User: A tryptophan sits on a helix of my target, an HTH MerR-type domain-containing protein from Hahella, in a site rich in arginine and lysine. I have a nanobody designed against it, and both chains are numbered sequentially.

Target: MAREIKIDVTYSFTLGELSDRAGVSPDFILELVDLGVLEPTRKDKVLIFESRSLARLQRARRLQRDLDVNLPGIAMCLDLLDEIKQLRWEIDNLRRLHKSEFEE

Starting nanobody: DVQLQESGGGLVQAGGSLRLSCAASGSDLIAYDVGWWRQAPGKEREFVARITVDGRIQLADSVKGRFTISIDSAENTLALQMNRLKPEDTAVYYCFAEDDRRYWGQGTQVTVSS

Modelled complex:
Amino acid sequence: MAREIKIDVTYSFTLGELSDRAGVSPDFILELVDLGVLEPTRKDKVLIFESRSLARLQRARRLQRDLDVNLPGIAMCLDLLDEIKQLRWEIDNLRRLHKSEFEE
Amino acid sequence: DVQLQESGGGLVQAGGSLRLSCAASGSDLIAYDVGWWRQAPGKEREFVARITVDGRIQLADSVKGRFTISIDSAENTLALQMNRLKPEDTAVYYCFAEDDRRYWGQGTQVTVSS
Repeated sequence: MAREIKIDVTYSFTLGELSDRAGVSPDFILELVDLGVLEPTRKDKVLIFESRSLARLQRARRLQRDLDVNLPGIAMCLDLLDEIKQLRWEIDNLRRLHKSEFEE
Repeated sequence: DVQLQESGGGLVQAGGSLRLSCAASGSDLIAYDVGWWRQAPGKEREFVARITVDGRIQLADSVKGRFTISIDSAENTLALQMNRLKPEDTAVYYCFAEDDRRYWGQGTQVTVSS
């Protein structure tokens, strides 16, 4: 029986906390929200960002810094990089199943 | 960029327990998929456990029920609690972190004697 054991290790940030944690302006974060790159929730008129947002924000800053990609380009790259990461793990899983078949 | 350093490896008798730790610097672990792989002599590196950035935990079938993975955000460390160890668990254990790149530690040796 293969089981995924879920433990909630996510963290939440306000806009200011995320800005401070990531070292970027709040305006940059809000631009990414407008483009759908970051998807905060709204609780009591406050935007709440989770660990996924910190991860995507760090990747966005790296793309901007290293490649001078504009914001719409960053949004597209992040989506493609997410898909590459997902495919990489699917390949890893297929290799484990294939290897297990031969070793049994 | 994130730098990773494992500790806590050693020699233990079968049925025993060890706790591995992975200290991270340069970036917050909570912003990465993080986990452990291991490599036994003469074998390819194999997946052990991970926590995704969304908080999902995945364990290899061979370690489910025996190993537990966790993050301490305050210390910026990743841990692997290994219980009911078997000689088959003998390997070098590598901490990893991943965003669009994969970052690896140097590895820590775990040896389980029968």

How do they meet?

Model: The binder's W37, F47, R50 and F96 surround that tryptophan, W89. CDR1 lies against the target's Y11, L54 and A55, CDR2 follows its N-terminal loop, and acidic CDR3 residues face its basic helices. All structures and effects here are computed, not measured, with each effect resting on how a structure model rates the interface. Each step mutates the reference, the best binder so far.

User: What do R50F and Y103S do?

Model: They are predicted to be damaging. In CDR2, F50 lacks the arginine's steady contact with target W89, while CDR3's S103 gives up a faint touch on target R62. The pose shifts too, and the start remains the reference.

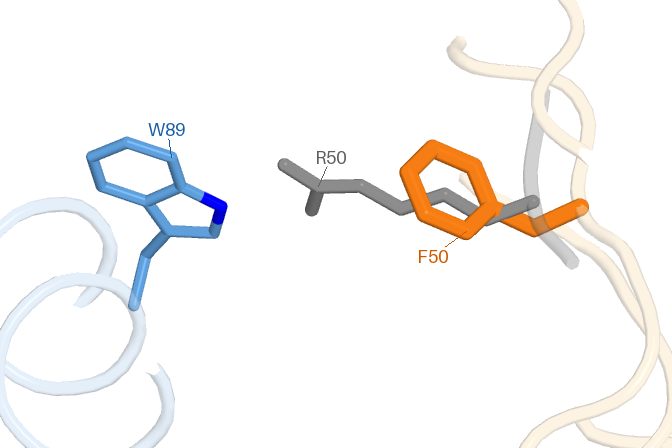
R50F beside target W89, with the old side chain gray, the new one orange and target residues blue. These views use one predicted model apiece and draw its polar contacts as dashes; the text goes by what most predictions agree on, which may be fewer bonds.

User: And R50I with G55M?

Model: This pair is predicted to be tolerated, with no real change, so the reference stays. I50 still rests on target W89. In CDR2, methionine reaches target Y11 where glycine only grazed the loop, but the binder's K64 leaves target A2.

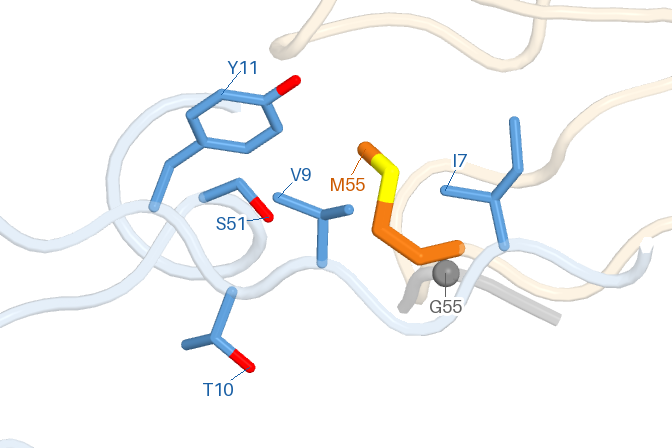
G55M with target I7, V9, T10, Y11 and S51.

User: How about G55V and R102T?

Model: The variant is less likely to bind, by the model, and has no reliable pose. Branched valine may crowd the target's loop, and threonine cannot reproduce the CDR3 salt bridge from R102 to target D92. Either could be responsible.

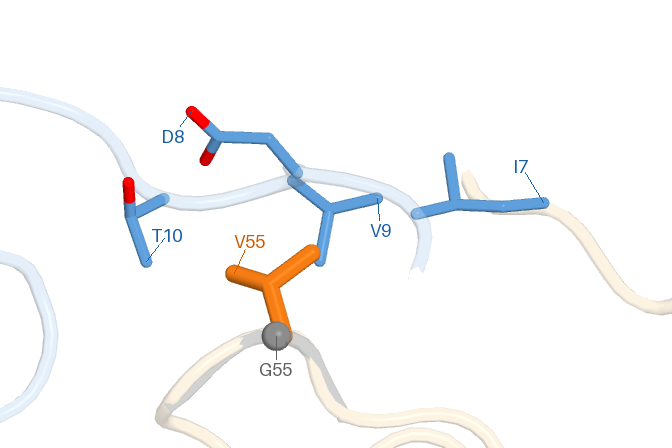
G55V laid onto the reference's pose, near target I7, D8, V9 and T10.

User: What about V53D and R56T in CDR2?

Model: The predicted effect is damaging. D53 gains a salt bridge to target K85 and a backbone hydrogen bond to target S51, but T56 gives up arginine's salt bridge to target E4. The binder's D99 also loses its packing on target R59.

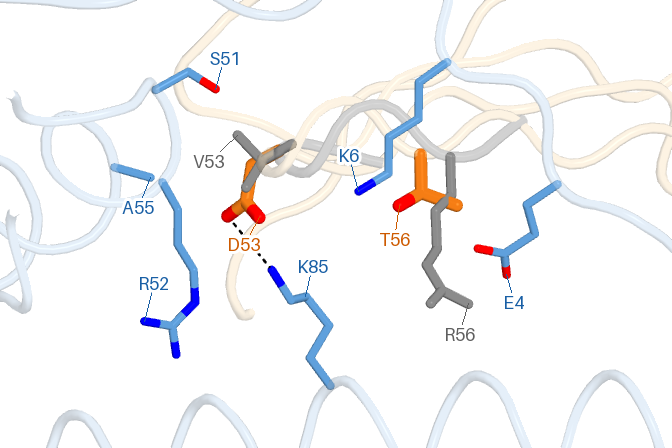
V53D and R56T among target E4, K6, S51, R52, A55 and K85.

User: Suppose we take R50Y and D100F?

Model: By the model, binding becomes less likely. Y50 keeps the contact with target W89. In CDR3, F100 lies against target R59 and L81 but cannot form aspartate's salt bridge to target R62, a plausible cost on so positive a surface.

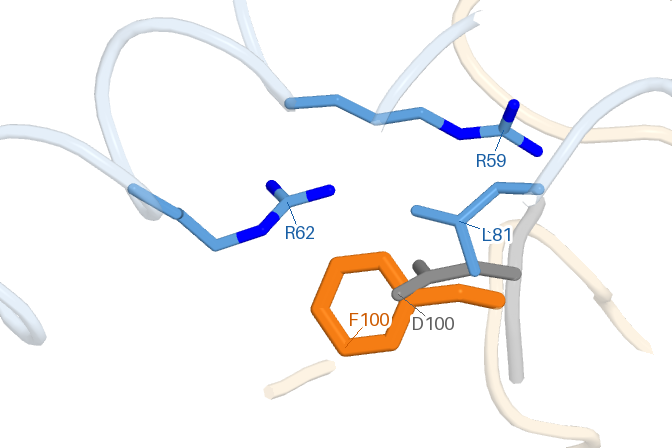
D100F with target R59, R62 and L81.

User: What comes of G55M, Q58R and R101Y?

Model: Together they are predicted to be advantageous, and become the reference. M55 packs on target I7 and Y11, and its backbone hydrogen-bonds to that of I7. The binder's R58 forms a salt bridge with target E4, which glutamine hardly reached. In CDR3, Y101 rests against target R62, replacing a positive charge that probably repelled it. All three make chemical sense, though their shares cannot be separated.

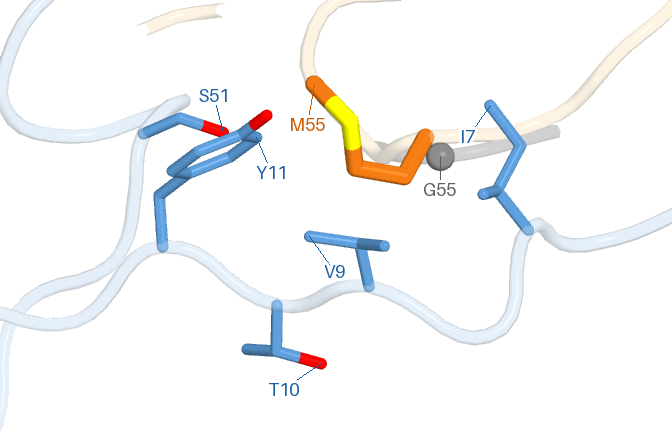
G55M alongside target I7, V9, T10, Y11 and S51.

User: How do I30V and D99S fare?

Model: They are predicted to be very damaging. The shorter V30 in CDR1 keeps target Y11 but no longer reaches L54. S99 offers target R62 a hydrogen bond in place of a salt bridge, and the binder's Y101 loses its packing there.

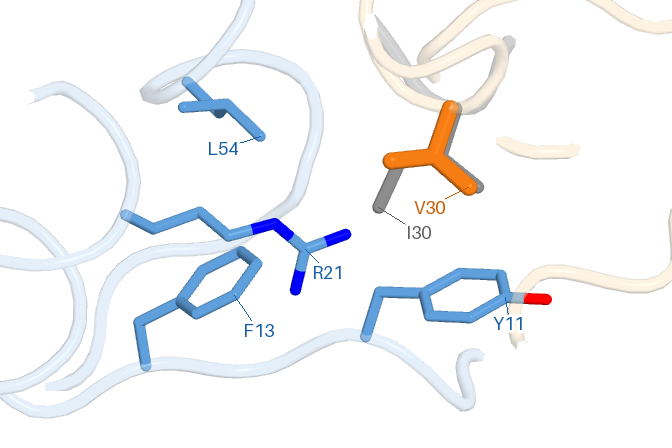
I30V near target Y11, F13, R21 and L54.

User: And R50K with V53P?

Model: This design is far less likely to bind, by the model. K50 stays on target W89 but lacks the salt bridge that R50 makes to target E4 in this reference. Proline may distort CDR2: it trades packing on target R52 for A55, while the binder's D54 loses its salt bridge to R52 and M55 its backbone bond to target I7.

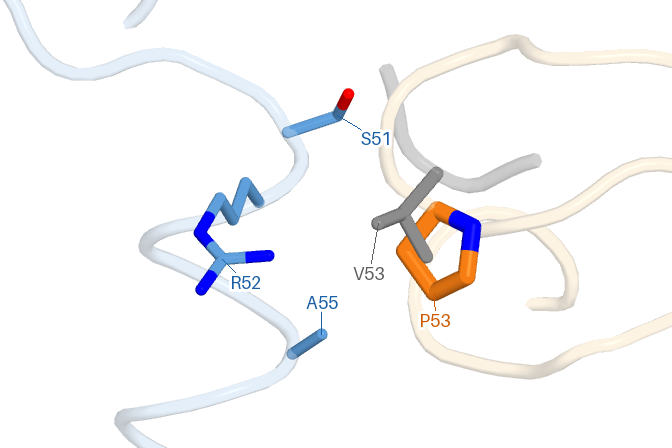
V53P with target S51, R52 and A55.

User: What happens with M55I, I57V and D100Q?

Model: The prediction is severely damaging, with no trustworthy pose. In the reference, M55 and I57 pair their backbones with target I7 and I5, and D100 forms salt bridges with target R59 and R62. Branching at 55 or losing that charge could explain it.

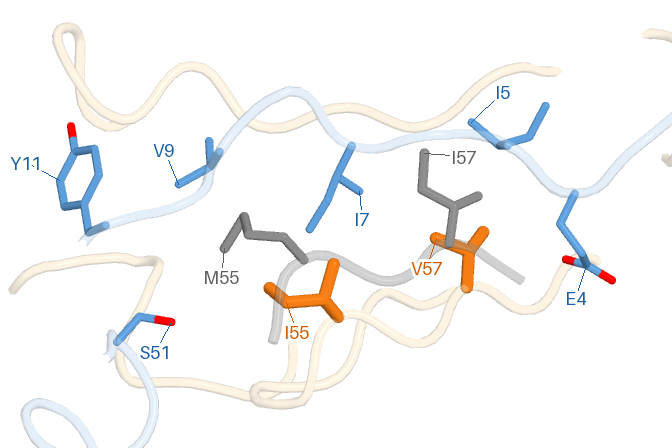
M55I and I57V with target E4, I5, I7, V9, Y11 and S51.

User: Take A31L, D33S and R102K.

Model: Binding is much less likely, by the model, which cannot place the binder confidently. In CDR1, leucine may be too large where alanine fits against target L54 and A55, and serine removes the charge paired with target K85. R102 only brushes target W89 and D92 in this reference.

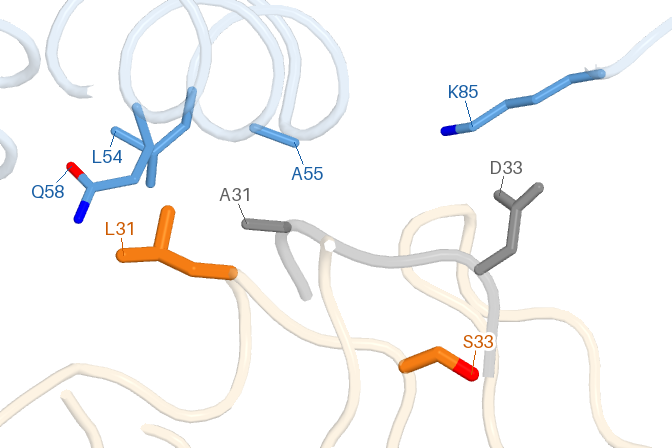
A31L and D33S with target L54, A55, Q58 and K85.

User: And D33S with Y101F?

Model: These are predicted to be highly damaging, again without a dependable pose. Phenylalanine keeps the ring that lay on target R62 and drops only a hydroxyl. That makes the binder's D33 salt bridge to target K85 the likelier loss, though D33S never appears alone.

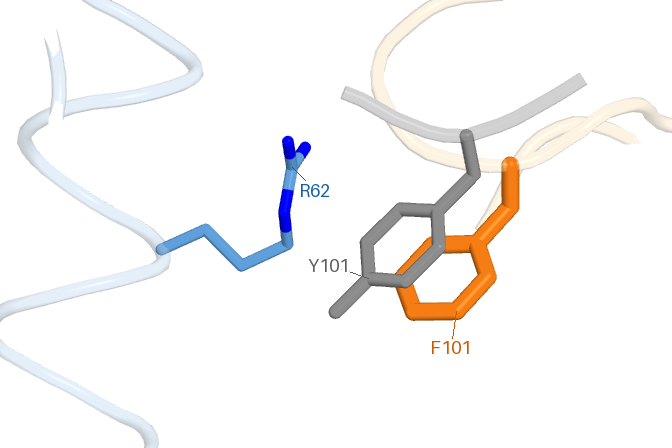
Y101F beside target R62.

User: What of I30L, A31V and V53D?

Model: The model makes this variant far less likely to bind. L30 and V31 keep their hydrophobic partners, and V31 also touches target Q58. D53 again pairs with target K85, but the binder's D54 loses its salt bridge to target R52, and D100 its packing on target R59. A new ion pair may simply displace existing contacts.

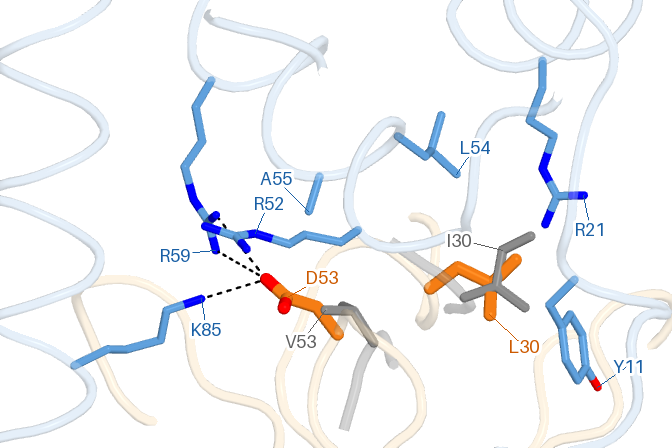
I30L and V53D among target Y11, R21, R52, L54, A55, R59 and K85.

User: How about I57D, E98W and R102M?

Model: The trio is predicted to be strongly damaging, and its pose is uncertain. Aspartate would put a charge beside hydrophobic target I7. Bulky tryptophan replaces a CDR3 glutamate that packs on target K85 and hydrogen-bonds to W89. Methionine removes a positive charge near target D92.

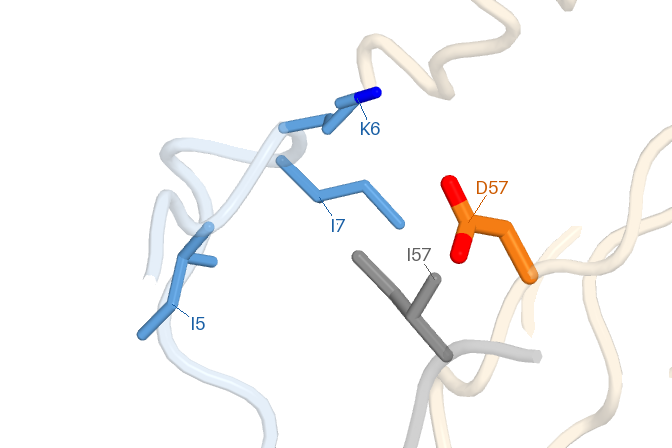
I57D with target I5, K6 and I7.

User: What do R56T and I57A give?

Model: A design more likely to bind, by the model, and the new reference. T56 hydrogen-bonds to target E4 and still packs on target K6, without arginine's like charge beside it. A57 gives up packing on target I7 but retains the backbone bond to I5, while the binder's R58 lets go of E4. R56T also appeared in a losing pair, so its effect may depend on its neighbours.

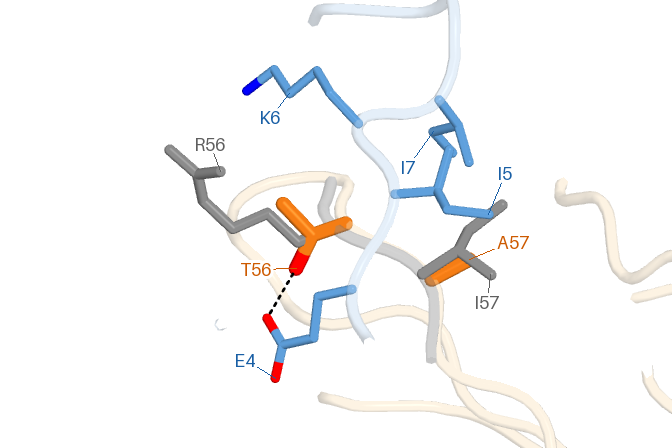
R56T and I57A along target E4, I5, K6 and I7.

User: And Y32I with R50I?

Model: The pair is predicted to be advantageous and is carried forward. In CDR1, Y32 scarcely met target Q58, and I32 has no stable contact. I50 keeps target W89 and drops the salt bridge to target E4, which the binder's R58 takes up again. The binder's E98 now packs on W89 too. R50I was earlier part of a neutral pair, so it cannot take sole credit.

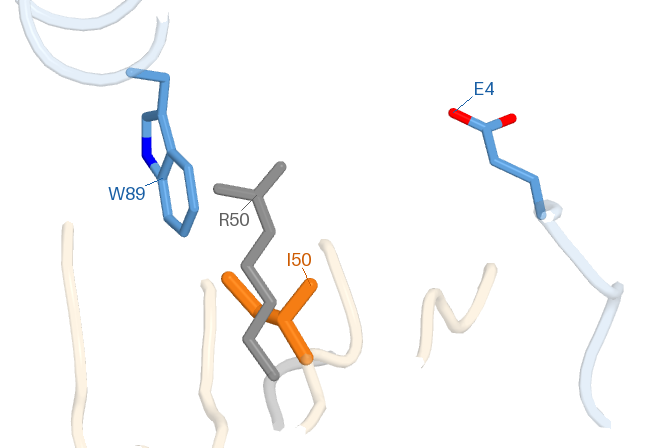
R50I with target E4 and W89.

User: What about D54E and D100R?

Model: They leave the nanobody much less likely to bind, by the model. E54 preserves the salt bridge to target R52. R100 keeps target L81 and gains a backbone hydrogen bond to target R88, but forfeits the salt bridges to target R59 and R62. The charge reversal is the likelier cause.

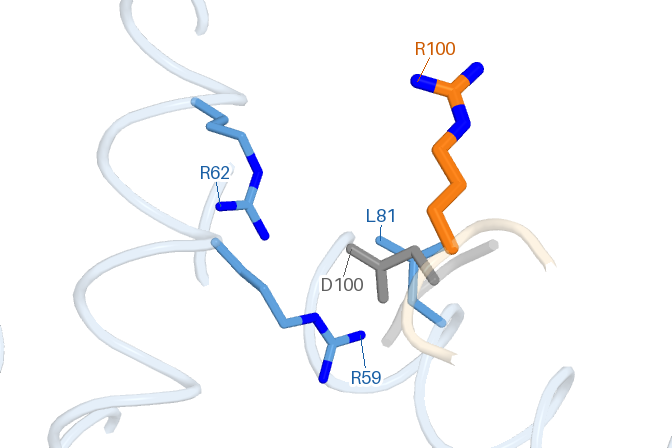
D100R with target R59, R62 and L81.

User: And I50L with D100G?

Model: The predicted result is very damaging. L50 still touches target W89, although the binder's E98 no longer packs there. G100 has a backbone hydrogen bond to target R88, but no side chain to engage target R59, R62 or L81.

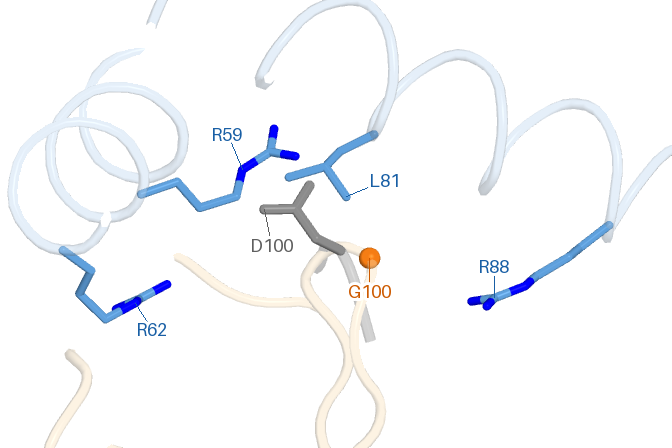
D100G with target R59, R62, L81 and R88.

User: Which design comes out best?

Model: The one carrying Y32I, R50I, G55M, R56T, I57A, Q58R and R101Y. It is far more likely to bind than the start, by the model, and its predicted interface is confident.

Final nanobody: DVQLQESGGGLVQAGGSLRLSCAASGSDLIAIDVGWWRQAPGKEREFVAIITVDMTARLADSVKGRFTISIDSAENTLALQMNRLKPEDTAVYYCFAEDDYRYWGQGTQVTVSS

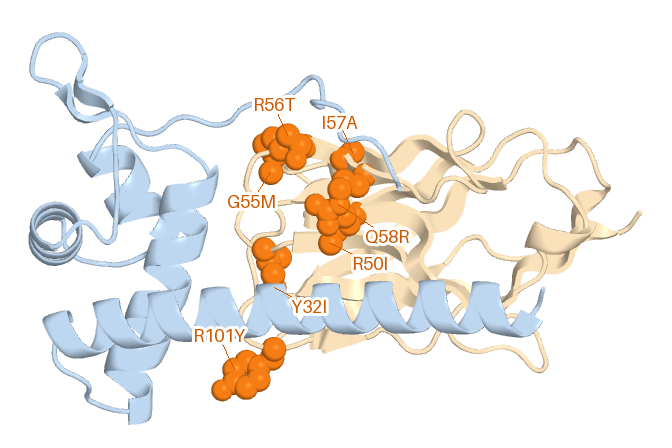
The final complex, with the target pale blue, the binder pale orange and side chains that differ from the start as orange spheres.

User: So what does this target want from a binder?

Model: The predictions favor acids facing its basic helices: the binder's D33 against target K85, D54 against R52, E98 against R88, and D99 and D100 against R59 and R62. Tyrosine at binder position 101 appears to suit that surface better than arginine.

They also favor hydrophobic cover for target W89, from the binder's W37, F47, I50 and F96, with I30 and a small A31 against target L54. Along the target's N-terminal loop, the preferred CDR2 pairs backbone to backbone, with methionine at 55, small neutral residues at 56 and 57, and arginine at 58 for target E4.

They argue against removing the binder's D33 or D100, replacing V53 or R102, and putting an aromatic ring at 50 or a beta-branched side chain at 55. Since every step combines mutations, each of these preferences is an inference.